# Mutating a minibinder against a Rhodobacterales HAD family hydrolase

The target is a HAD family hydrolase from Rhodobacterales.

Target sequence: MTHPLRAILWDMDGTLIDSEPAHEAAFFSALTEAGLTVPEGLHAELLGASGDTVFAALRRTTETAMTLTQWTDLKHRHFERHARAITRLETAALAEQLAARGVPMALVSNSTADEVTFCLRATGLDTLLTTVVTRGDVANGKPAPDGYLLAAQRLGVAPGDCIVIEDSRTGATAGHAAKMQVIYHPQVPDARPLPGAQYLAPGLPIAPLIEAFLGTPALT

Starting binder: MSEKEKQTEIERELVELILKSTAIAQGLLDEEMDKKIKEAADAFAKLSDEEMREIKEELYKPPSSEEEFYETVKKVLDKLLEEAKK

Folding the sequences together gives this model.
């Protein structure tokens, strides 16, 4: 009797790549081009927030006449200029090894399709992660399960045969809501375990957890 | 290495990793704790298949709270350290 295929569903930012330095650099260089000044610490308060939330805060604090679309286009242009600040995390090498073994994989991100495409090309992951679900593909982003469920559907793999790799509580919550196994592997040292997810502290290797998942027969 | 030996080594590594990850989250990892964790993982690798299954079921069970997670991992660590004395 053949076993069902098991799939790995990857978050992008904080899991496969580190894009936060590029996002921060882009935020400030876009402000400079726009001639805007924000209160000290605003970006730090908004770490991980959606572009809409960041723009709402910008509008409240600067009196800018820019629309969300104008800001988003400006910030994205600056983000592309900071591509050298986008780096691969150790998990990217593991993803390459798993792809070479024929393990089904998908990427699930709350970022826009344009941003995801750019990041994957900038880090050389674009030919590896060809099943991609972005914010625009679903009605509800993380922490809703919509993206992870769509990714599993596109791979033809039941949710019970999927494992989610996430660095954020929001994304880990999305994977748990999708009825999938979740490894919550944050990059910040003061993070704490989250109900519904297997916690892996920063700096520890993820491969043993993934190999254990792949070596266990699927329970569907 | 046989397939069973490879699987046992993967599972030993997993147990060590879960115990270490938990100790880090609690701010409890030091040289003494790291030594205990390695000893516990080695003891796990020598258990019967039934005993291994029981421990894996405890560790794979999604916790309902942070406190429950810590209590479960501590219980498993203490059990494995007791096995290591045999």
């Amino acid at each position: 009797m053949t076993h069902p295929l098991r799939a790995i569903l990857w978050d992008m930012d904080g899991t496969l790549i580190d894009s936060e330095p590029a996002h921060e650099a882009a935020f400030f260089s876009a402000l400079t081009e726009a001639g805007l000044t924000v209160p000290e610490g605003l970006h730090a308060e908004l770490l991980g927030a959606s572009g809409d939330t960041v723009f709402a805060a910008l509008r409240r604090t600067t009196e800018t006449a820019m629309t969300l679309t104008q800001w988003t286009d400006l910030k994205h242009r600056h983000f592309e200029r900071h591509a050298r600040a986008i780096t691969r995390l150790e998990t990217a090498a593991l993803a390459e090894q798993l792809a070479a073994r024929g393990v089904p994989m998908a990427l699930v991100s709350n970022s826009t399709a344009d941003e995801v495409t750019f990041c994957l090309r900038a880090t050389g992951l674009d030919t590896l992660l060809t099943t991609v679900v972005t914010r625009g593909d679903v009605a509800n982003g993380k922490p809703a399960p919509d993206g992870y469920l769509l990714a599993a559907q596109r791979l033809g793999v039941a949710p019970g045969d999927c494992i989610v790799i996430e660095d954020s509580r929001t994304g880990a919550t999305a994977g748990h809501a999708a009825k999938m196994q979740v490894i919550y592997h944050p990059q910040v040292p003061d993070a704490r375990p989250l109900p519904g997810a297997q916690y892996l502290a920063p700096g520890l290797p993820i491969a043993p957890l993934i190999e254990a998942f792949l070596g266990t027969p699927a329970l569907t | 290495m046989s397939e069973k030996e490879k699987q046992t080594e993967i599972e030993r590594e997993l147990v060590e990793l879960i115990l270490k990850s938990t100790a880090i989250a609690q701010g409890l990892l030091d040289e003494e704790m790291d030594k205990k964790i390695k000893e516990a993982a080695d003891a796990f690798a020598k258990l019967s298949d039934e005993e291994m299954r029981e421990i894996k079921e405890e560790l794979y069970k999604p916790p309902s709270s942070e406190e429950e997670f810590y209590e479960t991992v501590k219980k498993v660590l203490d059990k494995l350290l007791e096995e290591a004395k045999k």

All structures and changes in binding described here are computed predictions, not measurements.

## Helix 3

The first candidate carries E57Q, and its predicted effect on binding is positive. The mutation swaps a negative charge for a neutral amide of similar size. Neither Glu57 nor Gln57 keeps steady contact with the target, so contacts do not explain the gain. This candidate becomes the reference, the best design so far and the basis for further mutations.

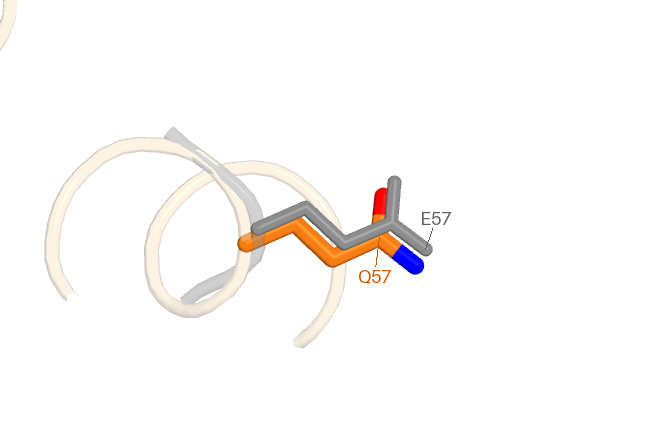
E57Q in close-up, with the old side chain gray and the new one orange; target residues, blue in the close-ups, are too distant to appear here. Throughout, dashed lines are the polar contacts of just the one model drawn; the text counts only contacts that most of the models share.

## Helix 1 and the loop before helix 4

Together, L17Y and S64E are predicted to boost binding. On helix 1, Leu17 lies against the target's Leu200, Leu204, Pro205 and Pro208. Tyr17 gives up Leu200 but keeps the rest, and its flat ring plausibly suits the proline surfaces. Loop position 64 only grazes the target's Pro195, as either serine or glutamate.

Elsewhere, the binder's Ile10 gains contact with the target's Glu211 and Ala212, and Glu13 with Pro208. The binder's Ser21 loses its hydrogen bond to the backbone of the target's Tyr199, and Ala25 loses contact with the same residue. Tyr17 is the likelier contributor, but neither mutation is tested alone. Both enter the reference.

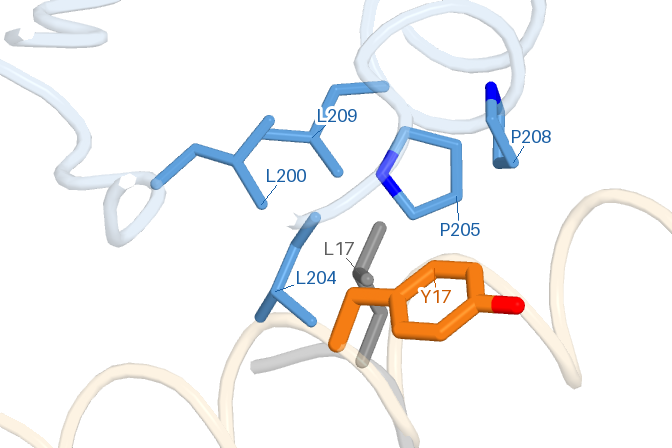
L17Y beside the target's Leu200, Leu204, Pro205, Pro208 and Leu209.

## Helix 2

K46E leaves predicted binding essentially unchanged. Neither lysine nor glutamate has a lasting target contact here, which may be why reversing the charge matters so little. The reference keeps Lys46.

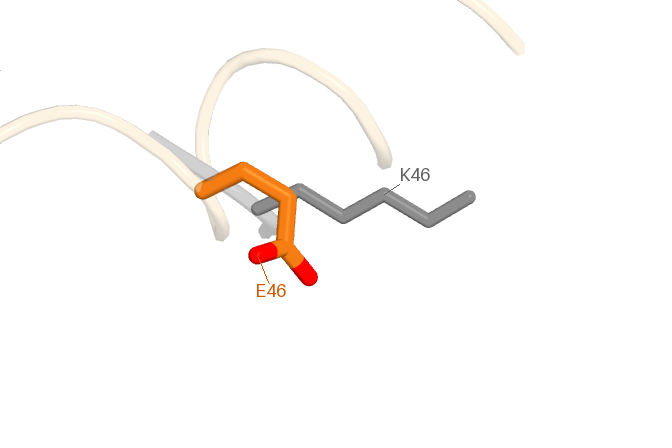
K46E, with no target residue near enough to draw.

## Contacts along helices 1 and 4

Combining I10L and I18N on helix 1 is predicted to diminish binding sharply. In the reference, Ile10 rests on the target's Pro208, Glu211 and Ala212, while Ile18 meets Gln198. The candidate has no reliable bound structure, so its contacts are unknown. Leucine moves the side-chain branch point and asparagine makes a hydrophobic position polar; either could disturb the fit. Both isoleucines stay.

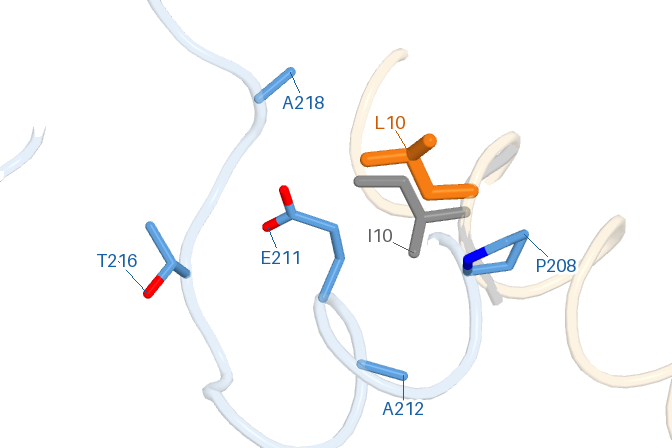
I10L laid onto the earlier design's pose, near the target's Pro208, Glu211, Ala212, Thr216 and Ala218.

For E66D on helix 4, the predicted effect is strongly negative. Glu66 lies against the target's Arg192 and Pro193 and forms a salt bridge with the arginine. Aspartate keeps the charge but is one methylene shorter, so it may reach this surface less well. That remains a guess, because the candidate cannot be placed on the target with confidence. Glu66 is retained.

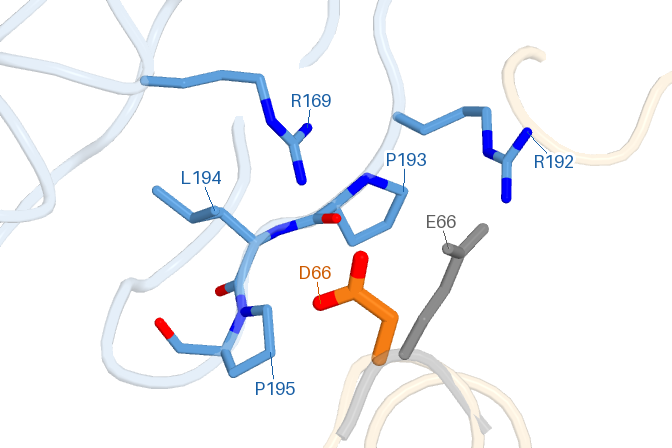
E66D laid onto the earlier design's pose, among the target's Arg169, Arg192, Pro193, Leu194 and Pro195.

K20L, on helix 1, brings a large predicted loss of binding. Lys20 touches the target's Leu204, whereas the leucine candidate yields no dependable pose. Lysine can offer its hydrocarbon stem to a leucine while leaving its charge in water, an arrangement a shorter, branched side chain may fail to reproduce. The reference is unchanged.

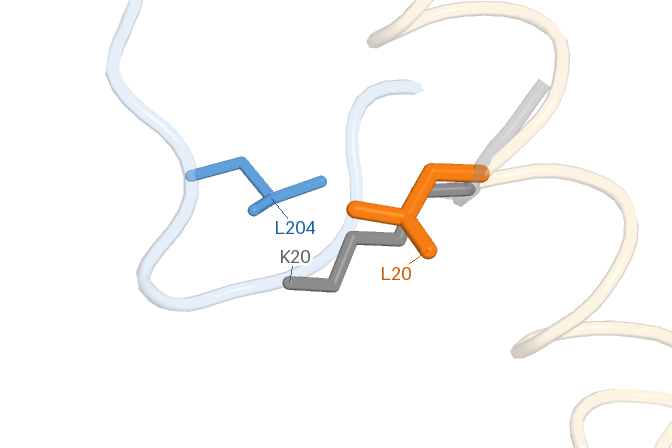
K20L next to the target's Leu204.

Y70F, on helix 4, is predicted to diminish binding. Both rings sit against the target's Pro193, and the binder's Ala25 gains a backbone hydrogen bond to the target's Arg192. These contacts do not account for the loss. The mutation removes only a hydroxyl, which suggests that this group has some value, and Tyr70 stays.

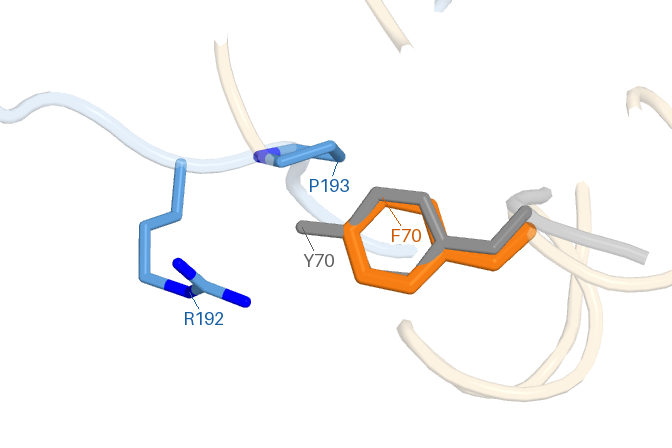
Y70F with the target's Arg192 and Pro193.

## Helices 1 and 3

The pairing of I24V and L59F has a strongly negative predicted effect. Ile24 on helix 1 covers the target's Ala201 and Leu204, and Leu59 on helix 3 just brushes Gln198. No trustworthy complex emerges for the candidate. Valine could leave a gap or phenylalanine could crowd its surroundings, but this pairing cannot separate the two. Neither is kept.

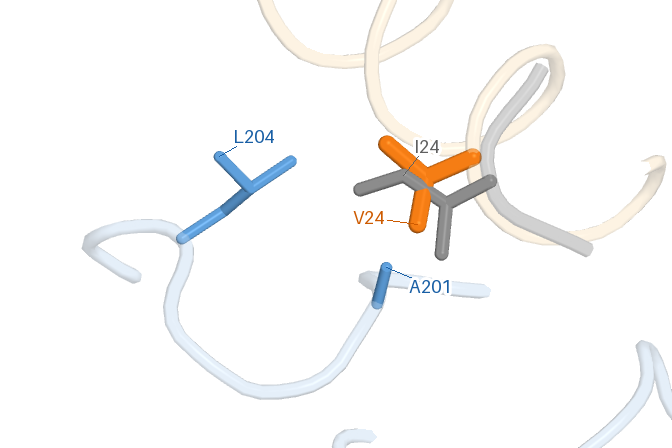
I24V beside the target's Ala201 and Leu204.

## Helix 4 and its preceding loop

With E64D and E66A, predicted binding falls steeply. The binder's Glu64 hardly reaches the target's Pro195, while Glu66 provides the packing on Arg192 and Pro193 and the salt bridge. The candidate's placement is uncertain. Alanine cannot form that bridge and offers little surface, making it the more obvious suspect, though Asp64 may contribute. Both glutamates remain.

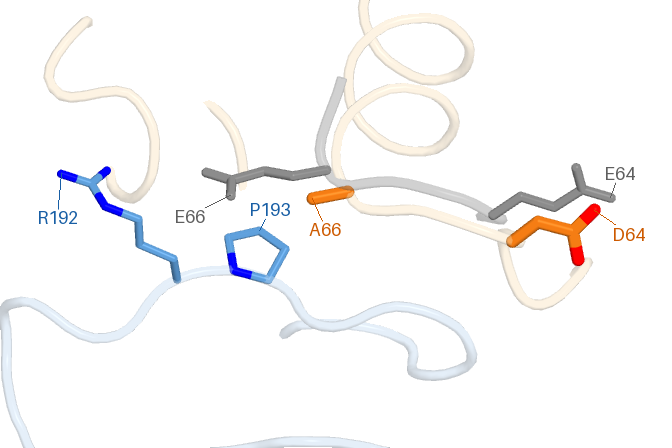
E66A and E64D, shown with the target's Arg192 and Pro193.

## The middle of helix 1

L14A is predicted to boost binding. Leu14 contacts the target's Leu209 and Ala212, and Ala14 keeps only Leu209. Meanwhile, the binder's Ile18 also reaches Leu209, and Leu59 gains a backbone hydrogen bond to the target's Gln198. The smaller side chain, which also favors helix formation, may let the binder settle more snugly. This candidate becomes the reference.

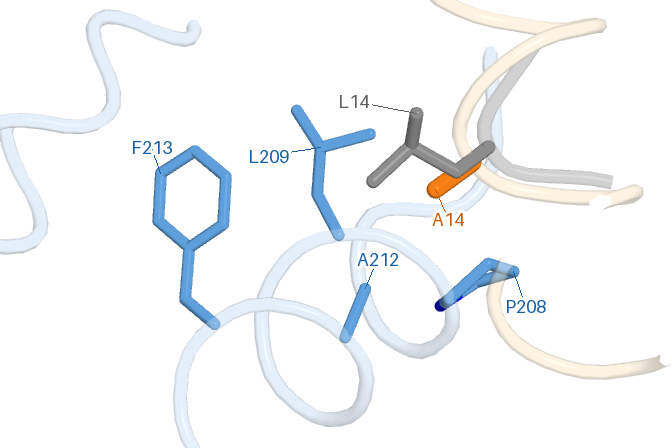
L14A facing the target's Pro208, Leu209, Ala212 and Phe213.

## Around the target's Pro193

F69V on helix 4 has a neutral predicted effect. Phe69 spans the target's Pro193 and Tyr199, while the smaller valine reaches only Pro193. The binder's Pro63 gains packing on the target's Gly196, and Leu59 loses its hydrogen bond to Gln198. The aromatic ring appears dispensable, but with no gain the reference keeps it.

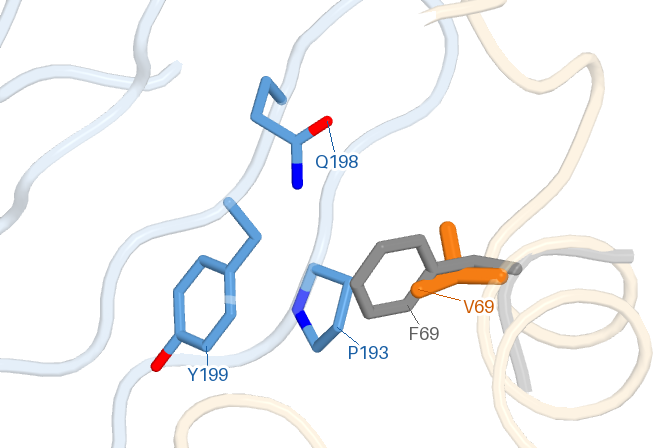
F69V near the target's Pro193, Gln198 and Tyr199.

I24V combined with F69M also leaves predicted binding about level. Val24 keeps the target's Ala201 but loses Leu204, and Met69 keeps Pro193 but loses Tyr199. The binder's Pro62 picks up the target's Ala197. The Leu59 hydrogen bond disappears, as does the packing of Glu66 on Arg192 and of Tyr70 on Pro193.

Val24 is therefore tolerated here. That casts suspicion on L59F in the earlier pairing, although the reference has since changed. Neither mutation is carried forward.

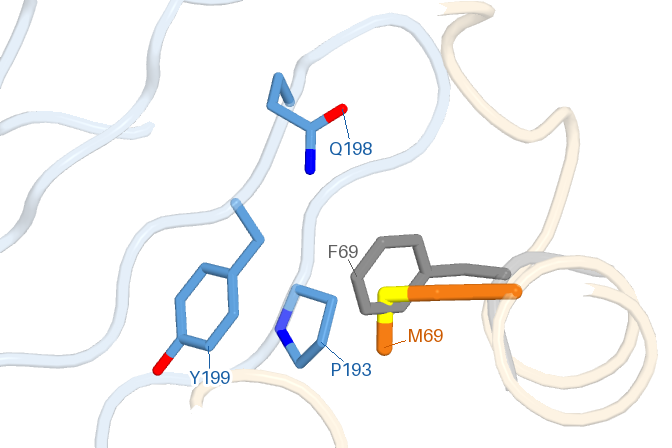
F69M near the target's Pro193, Gln198 and Tyr199.

For E66P, the predicted effect is negligible. In this reference, Glu66 rests on the target's Arg192 and Pro193 without the earlier salt bridge. Pro66 keeps Pro193 and trades Arg192 for Pro195. Proline is often accommodated at the start of a helix, and its ring may supply packing that aspartate and alanine cannot. A negative charge thus seems unnecessary, at least with Ala14 present. Glu66 stays.

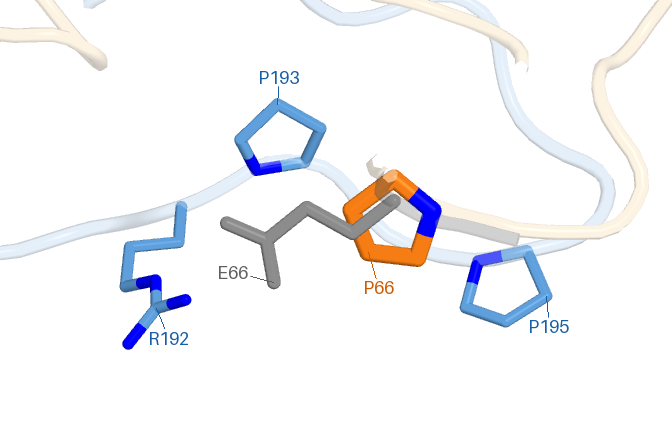
E66P with the target's Arg192, Pro193 and Pro195.

## Helix 1 at the target's Pro208

E13N makes no appreciable difference to predicted binding. Glu13 and Asn13 both lie against the target's Pro208, suggesting that this contact needs neither the charge nor the extra length. The reference keeps Glu13.

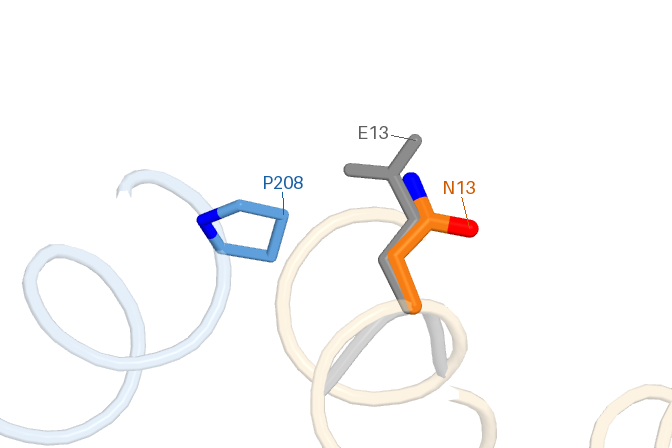
E13N beside the target's Pro208.

## The loop between helices 3 and 4

Predicted binding holds steady with P62A. Alanine touches the target's Gly196 just as proline does, so the rigid ring seems unnecessary for this contact. The mutation is not adopted.

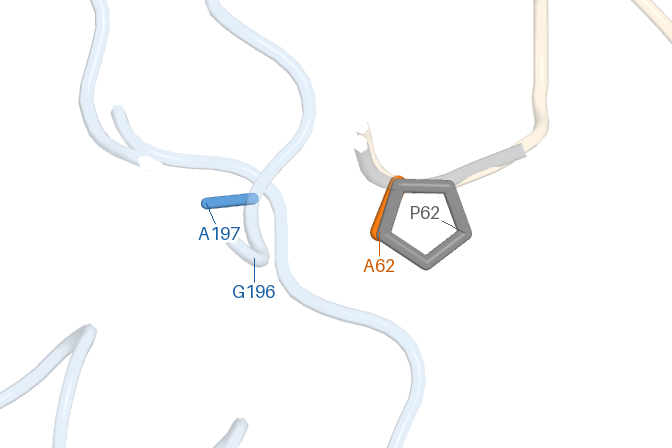
P62A by the target's Gly196 and Ala197.

E64A is likewise predicted to be neutral. Either side chain only skims the target's Pro195, and the reference keeps Glu64. The result supports, without proving, the idea that Tyr17 drove the gain when the two arrived together.

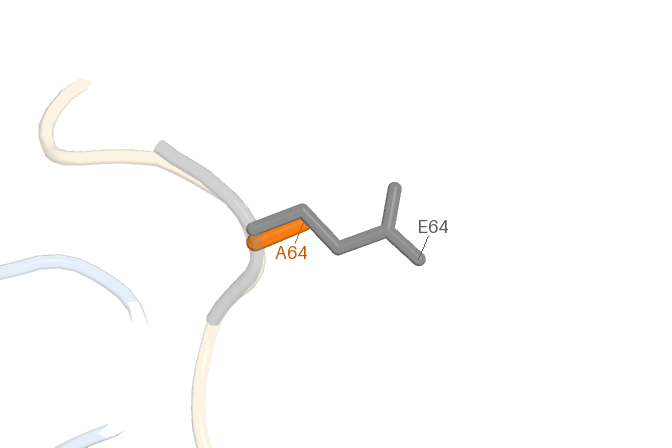
E64A, with no target residue close enough to show.

## The resulting design

The best design carries L14A, L17Y, E57Q and S64E. It is predicted to bind far better than the starting binder, with a confidently modelled interface.

Final binder: MSEKEKQTEIEREAVEYILKSTAIAQGLLDEEMDKKIKEAADAFAKLSDEEMREIKQELYKPPESEEEFYETVKKVLDKLLEEAKK

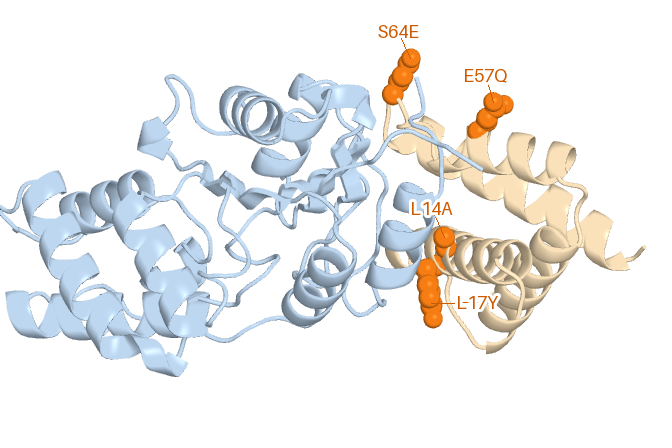
The whole final complex, with the target pale blue, the binder pale orange and the side chains that differ from the start as orange spheres.

## What the target wants

The predictions favor a largely nonpolar helix 1 face along the target's Leu200 to Ala212. They prefer a small alanine at binder position 14 against Leu209 and, probably, tyrosine at 17 over Leu204, Pro205 and Pro208. Ile10, Ile18, Lys20 and Ile24 extend this face, and Ser21 hydrogen bonds to the backbone of the target's Ala201.

On helix 4, they favor side chains that cover the target's Pro193: glutamate or proline at 66, a hydrophobic residue at 69 and tyrosine at 70. Between these patches, the binder's Leu59 and Pro63 make backbone hydrogen bonds to the target's Gln198 and Gly196. The binder's Tyr60, never mutated, rests on the target's Phe213 and Thr216. Glutamine is preferred over glutamate at binder position 57 for reasons the contacts do not reveal, while 13, 46, 62 and 64 each tolerate the single substitution tried.

The predictions argue against K20L, E66D and Y70F. They also disfavor the pairs I10L with I18N, I24V with L59F, and E64D with E66A, although the responsible mutation in each remains uncertain.